# Editing a minibinder against a Rhizobium DUF7674 domain-containing protein

Target, the DUF7674 domain-containing protein from Rhizobium: MSKDKTNQSSFEFDRSNMFEPLLEADPSFCGMWESFKRTYESDDDELPNYIALAELARHLVQNLETGNTNRFSAVFDVVERWHLTGDPYVKETATIGLLEDLQNTRLHRNTRPEDFLSWLQPETRIWWVKVQEFWTTGKLIR

Starting minibinder: MSKLKELEELVKKAAEAVKNGDKEKFRELLKEAKKDPKDKESAVLYVSAKAFVELGFINLSEEIVEALMEFRKIVQELL

In silico complex, binder last:
């Protein structure tokens, strides 16, 4: 049955605009974003932002590993805003798409997921801990 | 686009494989996703994340944690 809470209006971010502030925060991701759009752009379907977030996670881990973290404060400010003011899709993809991939130890070679902790603002940190607990103990993400 | 439709079919099949506990089928589906010529690792991450979301990932009981950790190991071996 349909849910009654769908409302078209009040979120700062939805799937169509969520990357705008991210690209301003880290212009080095722009090439990957444009390539993603060319690959998946369609008249009939919305972009599969989870793919772009997987690319972003790998990009951020690579930057962490090379010490190229000068944009991280701005990037994680955007991620905090996604969690605070995004619609349900944006909030879901910010946590399950981005944070989950940043915690994927296979993507890290000489760094660890915990090396991101100092960049996480309060709301992002709450969800980071929930994702971490799911992977280590099975606690549901609520 | 045909690439997105291919990935969405893989997501549906992967979610069913997880639901059924079918690890070998899940592995085969991720290998198929990995054939993406532009970004093999992002395709693997996408299919696995969306499959878990399709199953109501945040509502799963603690008793299936061991099963999900096995499926996670398959994701890791294909990255």
């Amino acid at each position: 049955m349909s849910k009654d809470k769908t409302n078209q209006s009040s979120f700062e971010f939805d799937r169509s605009n969520m990357f705008e502030p991210l690209l301003e925060a880290d212009p080095s991701f722009c090439g990957m974003w444009e390539s993603f759009k060319r690959t998946y752009e369609s008249d009939d379907d919305e972009l599969p932002n989870y793919i772009a977030l997987a690319e972003l996670a790998r990009h951020l881990v690579q930057n962490l590993e090379t010490g190229n973290t000068n944009r991280f404060s701005a990037v994680f400010d955007v991620v905090e805003r996604w969690h605070l003011t995004g619609d349900p899709y944006v909030k879901e993809t910010a946590t399950i798409g981005l944070l989950e991939d940043l915690q994927n130890t296979r993507l890290h070679r000489n760094t660890r997921p915990e090396d991101f902790l100092s960049w996480l603002q309060p709301e992002t940190r709450i969800w980071w801990v929930k994702v971490q607990e799911f992977w280590t103990t099975g606690k549901l993400i609520r | 686009m045909s690439k997105l439709k291919e990935l969405e079919e893989l997501v549906k099949k992967a979610a069913e494989a997880v639901k059924n506990g079918d690890k070998e089928k899940f592995r085969e589906l991720l290998k198929e996703a990995k054939k993406d010529p532009k970004d093999k690792e992002s395709a693997v991450l996408y299919v696995s994340a969306k499959a878990f979301v399709e199953l109501g990932f945040i509502n799963l009981s603690e008793e299936i944690v061991e099963a999900l950790m096995e499926f996670r190991k398959i994701v890791q071996e294909l990255l």

Every structure and effect reported here was computed by a predictive model, not measured.

## Trial 1

D39L and K50R together were expected to enhance affinity greatly, and both entered the incumbent. The binder's loop residue Asp39 had formed a salt bridge with target Arg58 but lay near the like charge of Glu55. Leu39 instead packed against target Ile51, plausibly trading repulsion for hydrophobic contact, and binder Ser42 gained a hydrogen bond to Glu55. In helix 3, Arg50 rested on target Tyr50, as lysine had. Neither edit could be credited alone.

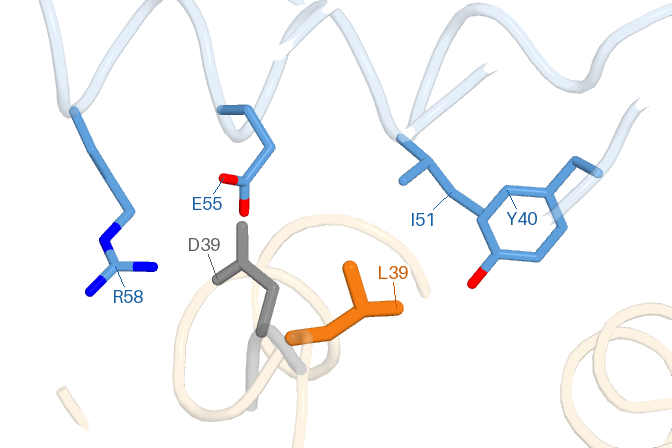
D39L near target Ile51, Glu55 and Arg58, with the old side chain gray, the new one orange and target residues blue. The close-ups each come from a single predicted structure, whose polar contacts are dashed; the text counts only contacts that most of the models share.

## Trial 2

L45F was computed to be highly unfavorable. In the incumbent's helix 3, Leu45 nestled among target Ala54, Arg58, Asp101 and Leu107. With phenylalanine, the model could not place the binder reliably, perhaps because a rigid ring was too bulky for that space.

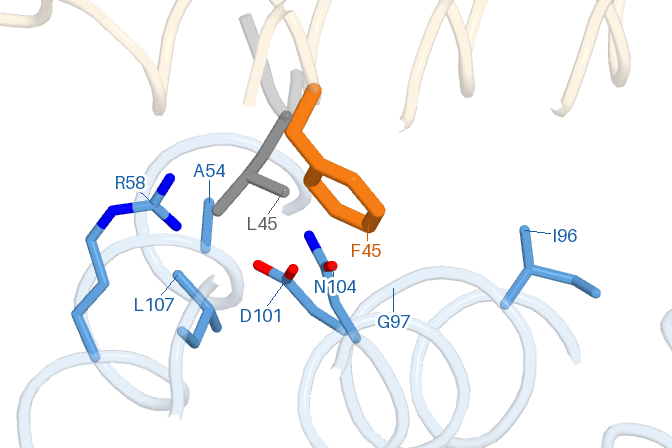
L45F with target Ala54, Arg58, Asp101 and Leu107.

## Trial 3

Combining S42Y with V65S was expected to reduce affinity sharply. Binder Ser42, in helix 3, had hydrogen-bonded to target Glu55 and Arg58, while Val65, in helix 4, lay against target Gly138. No dependable complex emerged. Crowding at the first position or lost hydrophobic contact at the second could have been responsible.

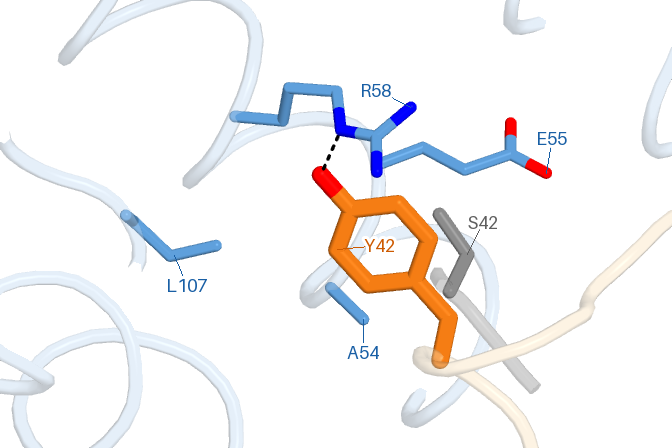
S42Y with target Ala54, Glu55 and Arg58.

## Trial 4

On its own, S42Q was computed to be very unfavorable, leaving the binder's placement uncertain. Glutamine can form hydrogen bonds, but its polar group sits farther from the backbone than serine's hydroxyl. Since tyrosine was also larger, the spot beside target Glu55 and Arg58 probably suited a short side chain.

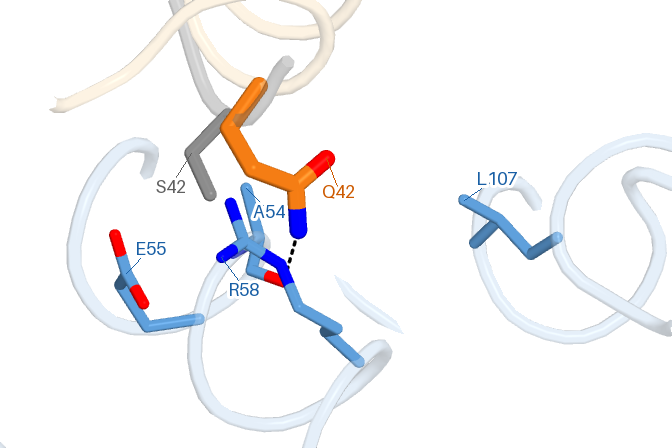
S42Q with target Glu55 and Arg58.

## Trial 5

A large reduction in affinity was expected from R72G. From helix 4, the incumbent's Arg72 made a salt bridge with target Glu100 and lay against Trp135. Glycine could supply neither side-chain interaction and tends to destabilize helices, which may explain why no trustworthy arrangement was found.

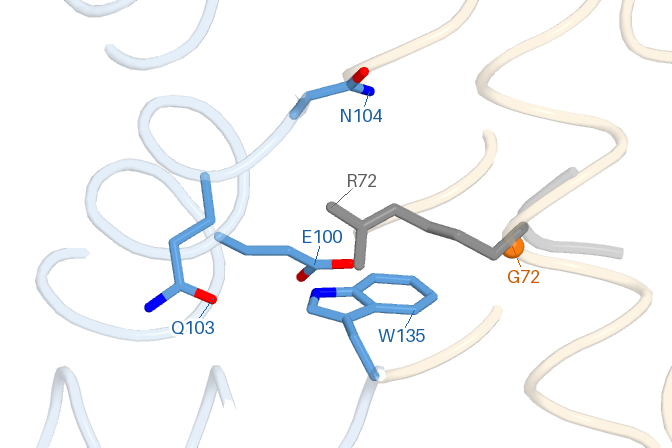
R72G with target Glu100 and Trp135.

## Trial 6

L45K was computed to be strongly unfavorable, and the model did not settle on a complex. Although target Asp101 offered an opposite charge, lysine would also have approached Arg58 and put a charged group where leucine packed against Ala54 and Leu107. The site seemed to prefer a nonpolar occupant.

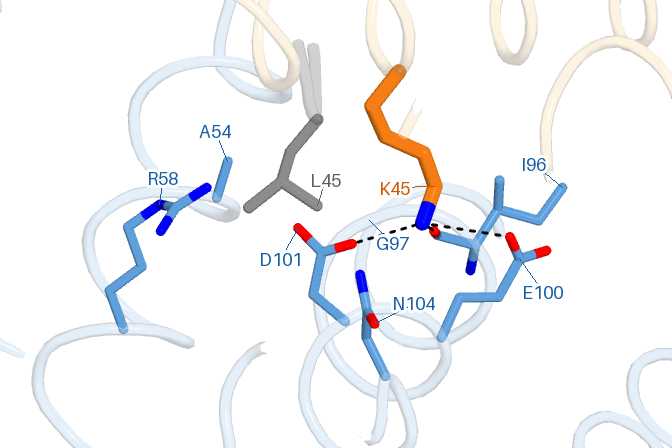
L45K with target Ala54, Arg58 and Asp101.

## Trial 7

R72T was expected to reduce affinity. Binder Thr72 kept contact with target Trp135 and also touched Phe134, while binder Phe52 picked up target Leu140. However, a short, neutral side chain could not pair with Glu100, and the added packing apparently did not repay the lost salt bridge.

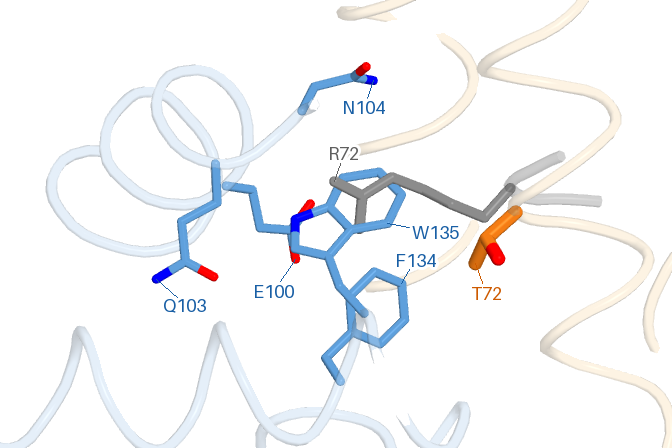
R72T with target Glu100, Phe134 and Trp135.

## Trial 8

The computed effect of R50N was very unfavorable. The incumbent's Arg50 had only one partner, target Tyr50, yet without it the binding geometry became uncertain. A long, positively charged side chain can lie across an aromatic ring, something the shorter, neutral asparagine would do poorly.

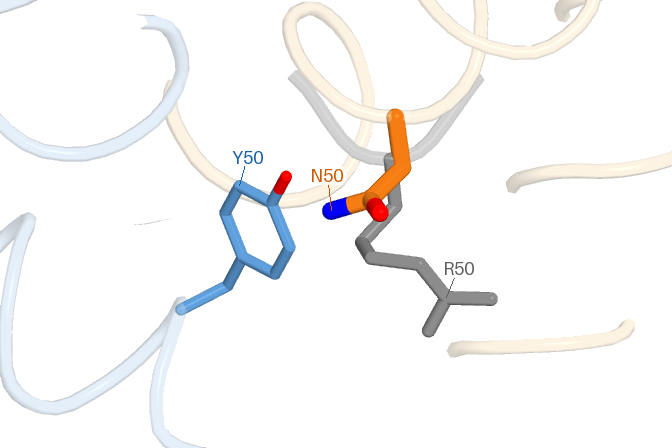
R50N with target Tyr50.

## Trial 9

Affinity was expected to fall steeply with L45I. Binder Ile45 still touched target Ala54, Arg58 and Asp101, but no longer reached Leu107. Isoleucine matches leucine in size but branches closer to the backbone, so shape, as well as hydrophobicity, appeared to matter here.

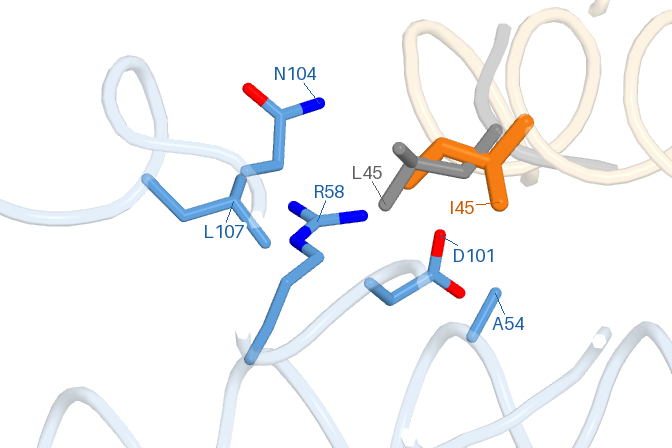
L45I with target Ala54, Arg58, Asp101 and Leu107.

## Trial 10

F57Y was computed to be favorable and became part of the incumbent. In the loop after helix 3, binder Phe57 had by now only grazed target Glu92. Tyr57 packed against target Ile96 and Phe134 and hydrogen-bonded to Glu100, so its hydroxyl may have helped seat the ring. Binder Met69 also gained contact with target Trp135.

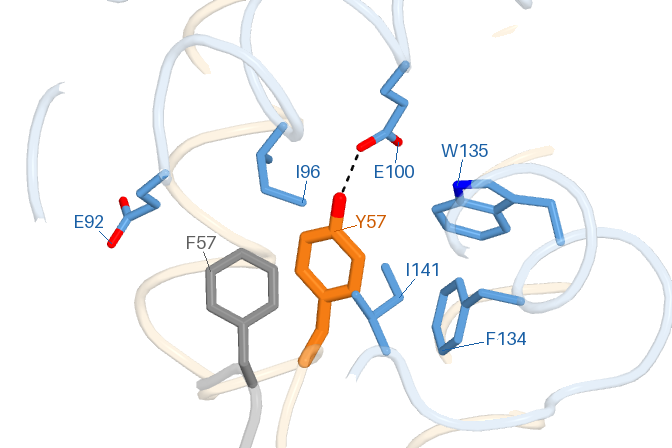
F57Y with target Glu92, Ile96, Glu100 and Phe134.

## Trial 11

R72K was expected to reduce affinity markedly. Binder Lys72 stayed against target Trp135 and hydrogen-bonded to its backbone, but the salt bridge with Glu100 disappeared, as did binder Phe52's contact with Trp135. Positive charge alone seemed insufficient; arginine's longer reach and broad guanidinium group probably mattered.

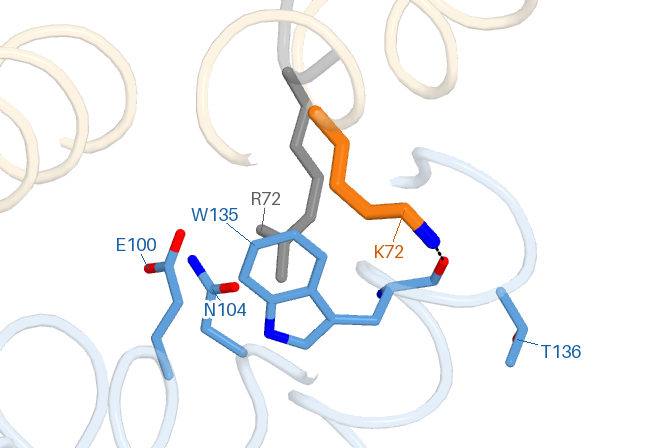
R72K with target Glu100 and Trp135.

## Trial 12

Q76Y carried a large unfavorable computed effect. In helix 4, binder Gln76 had hydrogen-bonded to target Asn104 and met Arg106 through packing and a backbone hydrogen bond. Tyr76 kept the Arg106 contacts but merely leaned on Asn104. Binder Arg72 also lost its salt bridge with target Glu100, suggesting that the ring disturbed its neighbors.

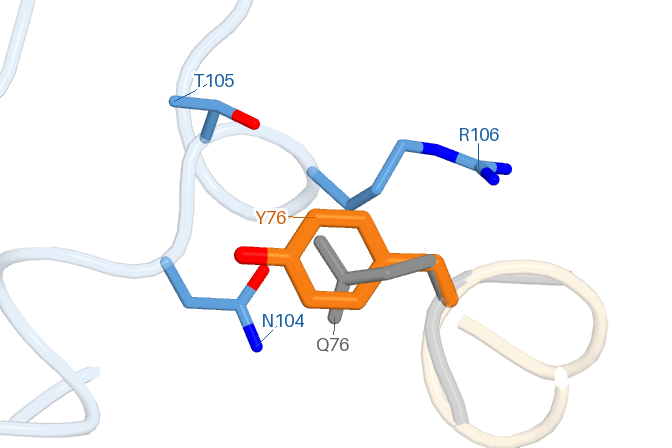
Q76Y with target Asn104 and Arg106.

## Trial 13

With R72Y, a substantial reduction in affinity was expected. Binder Tyr72 packed on target Trp135 and hydrogen-bonded to Asn104, and binder Ile58 gained a backbone hydrogen bond with target Arg142. Like the other replacements for arginine, though, tyrosine made no salt bridge with Glu100, the likeliest shared cause.

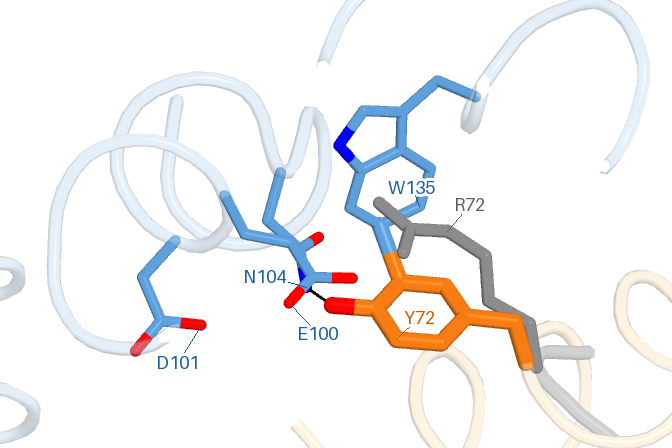
R72Y with target Glu100, Asn104 and Trp135.

## Trial 14

R50I was computed to be decidedly unfavorable, a large setback. Binder Ile50 still touched target Tyr50, while binder Gln76 lost its hydrogen bond to target Asn104. The contacts did not fully explain the result, though isoleucine, like asparagine, lacked arginine's length and charge.

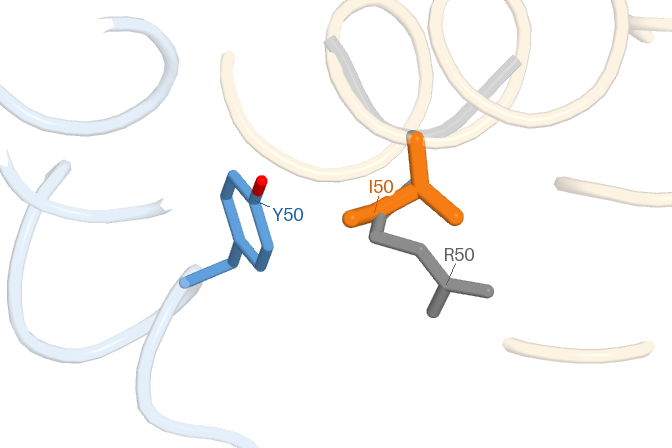
R50I with target Tyr50.

## Trial 15

L68A was expected to reduce affinity. The incumbent's Leu68, in helix 4, packed against target Trp135, whereas alanine only brushed Phe134 and Trp135. Binder Ala49 and Leu79 gained contacts with target Tyr50 and Leu107, respectively, but binder Gln76 lost its bond to Asn104. A methyl group probably covered too little of the aromatic patch.

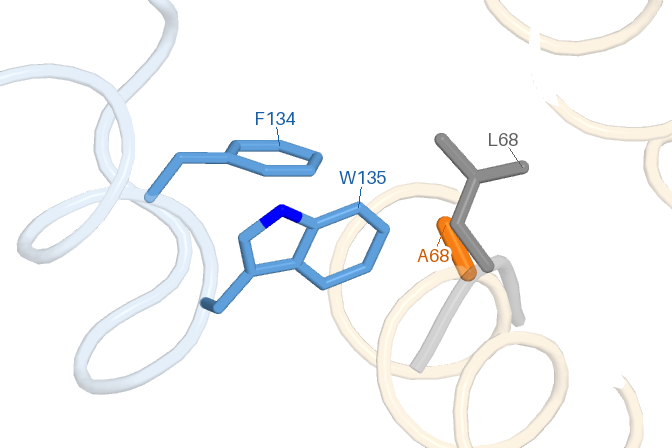
L68A with target Phe134 and Trp135.

## Trial 16

Together, E41I and Y57L were computed to be unfavorable. In helix 3, binder Glu41's salt bridge with target Arg58 gave way to simple packing. Binder Leu57 retained contact with target Ile96 and Phe134 but could not hydrogen-bond to Glu100. Each edit removed a polar interaction, so either could have caused the decline.

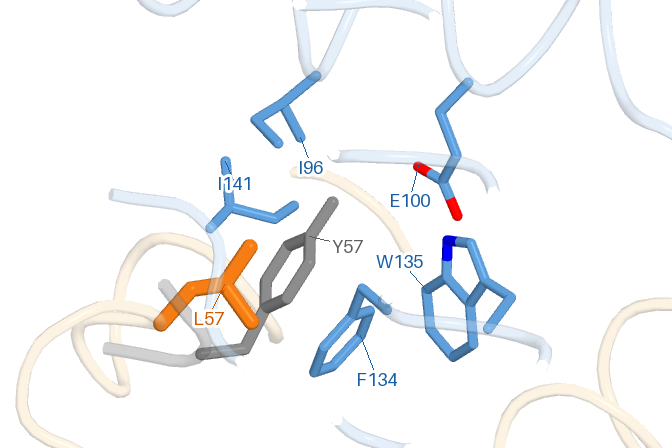
Y57L with target Ile96, Glu100 and Phe134.

## Trial 17

Q76E was expected to enhance affinity greatly and was carried into the incumbent. Binder Glu76 stayed against target Arg106 but gave up glutamine's hydrogen bonds with Asn104 and Arg106. A negative charge beside arginine may have helped, although no salt bridge appeared. Elsewhere, binder Phe52 gained packing on target Ile96 and Phe134, and binder Ala49 on target Tyr50, so a better overall fit was another possibility.

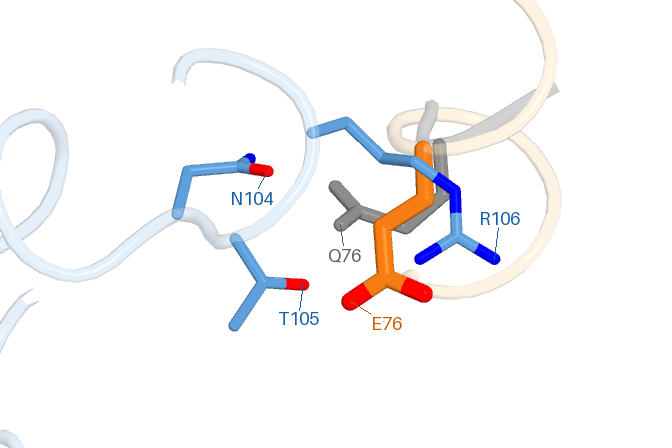
Q76E with target Asn104 and Arg106.

## Trial 18

For L39K, the computed outcome was strongly unfavorable. Binder Leu39 had packed on target Ile51 and made a backbone hydrogen bond with Arg58. Lys39 exchanged both for a hydrogen bond to target Ser35, and binder Tyr57 lost contact with target Glu92. As with the original aspartate, a charged residue seemed a poor match for the hydrophobic surface of Ile51.

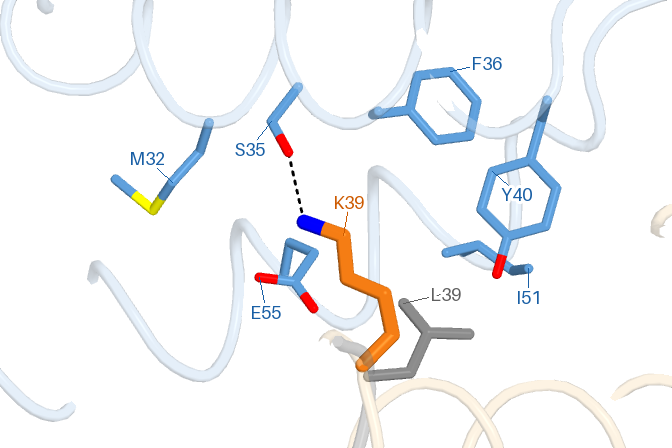
L39K with target Ser35, Ile51 and Glu55.

## What the predictions favored

The best design came from trial 17 and carried D39L, K50R, F57Y and Q76E. It had a confidently modelled interface and was expected to bind far more tightly than the starting design.

Final sequence: MSKLKELEELVKKAAEAVKNGDKEKFRELLKEAKKDPKLKESAVLYVSARAFVELGYINLSEEIVEALMEFRKIVEELL

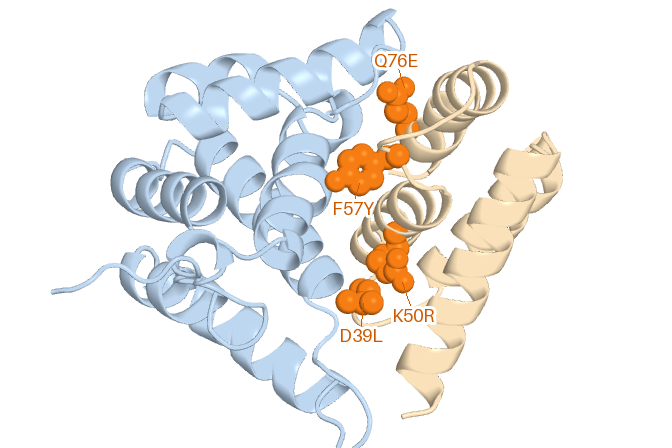
The final complex, with the target pale blue, the binder pale orange and side chains that differ from the start as orange spheres.

Around target Ile51, Glu55 and Arg58, the predictions favored a nonpolar leucine at binder position 39 and a small hydrogen-bonding serine at 42, with Glu41 supplying a salt bridge, though that residue was never tested alone. Binder position 45 called for leucine's particular shape between target Ala54 and Leu107, and position 50 for a long, positive side chain against target Tyr50.

On the hydrophobic surface of target Ile96, Phe134 and Trp135, binder Phe52, Tyr57 and Leu68 provided packing. Tyrosine was preferred at 57, although its hydrogen bond to Glu100 was absent from the final model. Binder position 72 favored arginine, which reached both target Glu100 and Trp135, and position 76 favored glutamate beside target Arg106.

The predictions argued against charge at binder position 39, larger side chains at 42, a ring, charge or early branch at 45, shorter neutral residues at 50, trimming Leu68, replacing Arg72 even with lysine, and tyrosine at 76.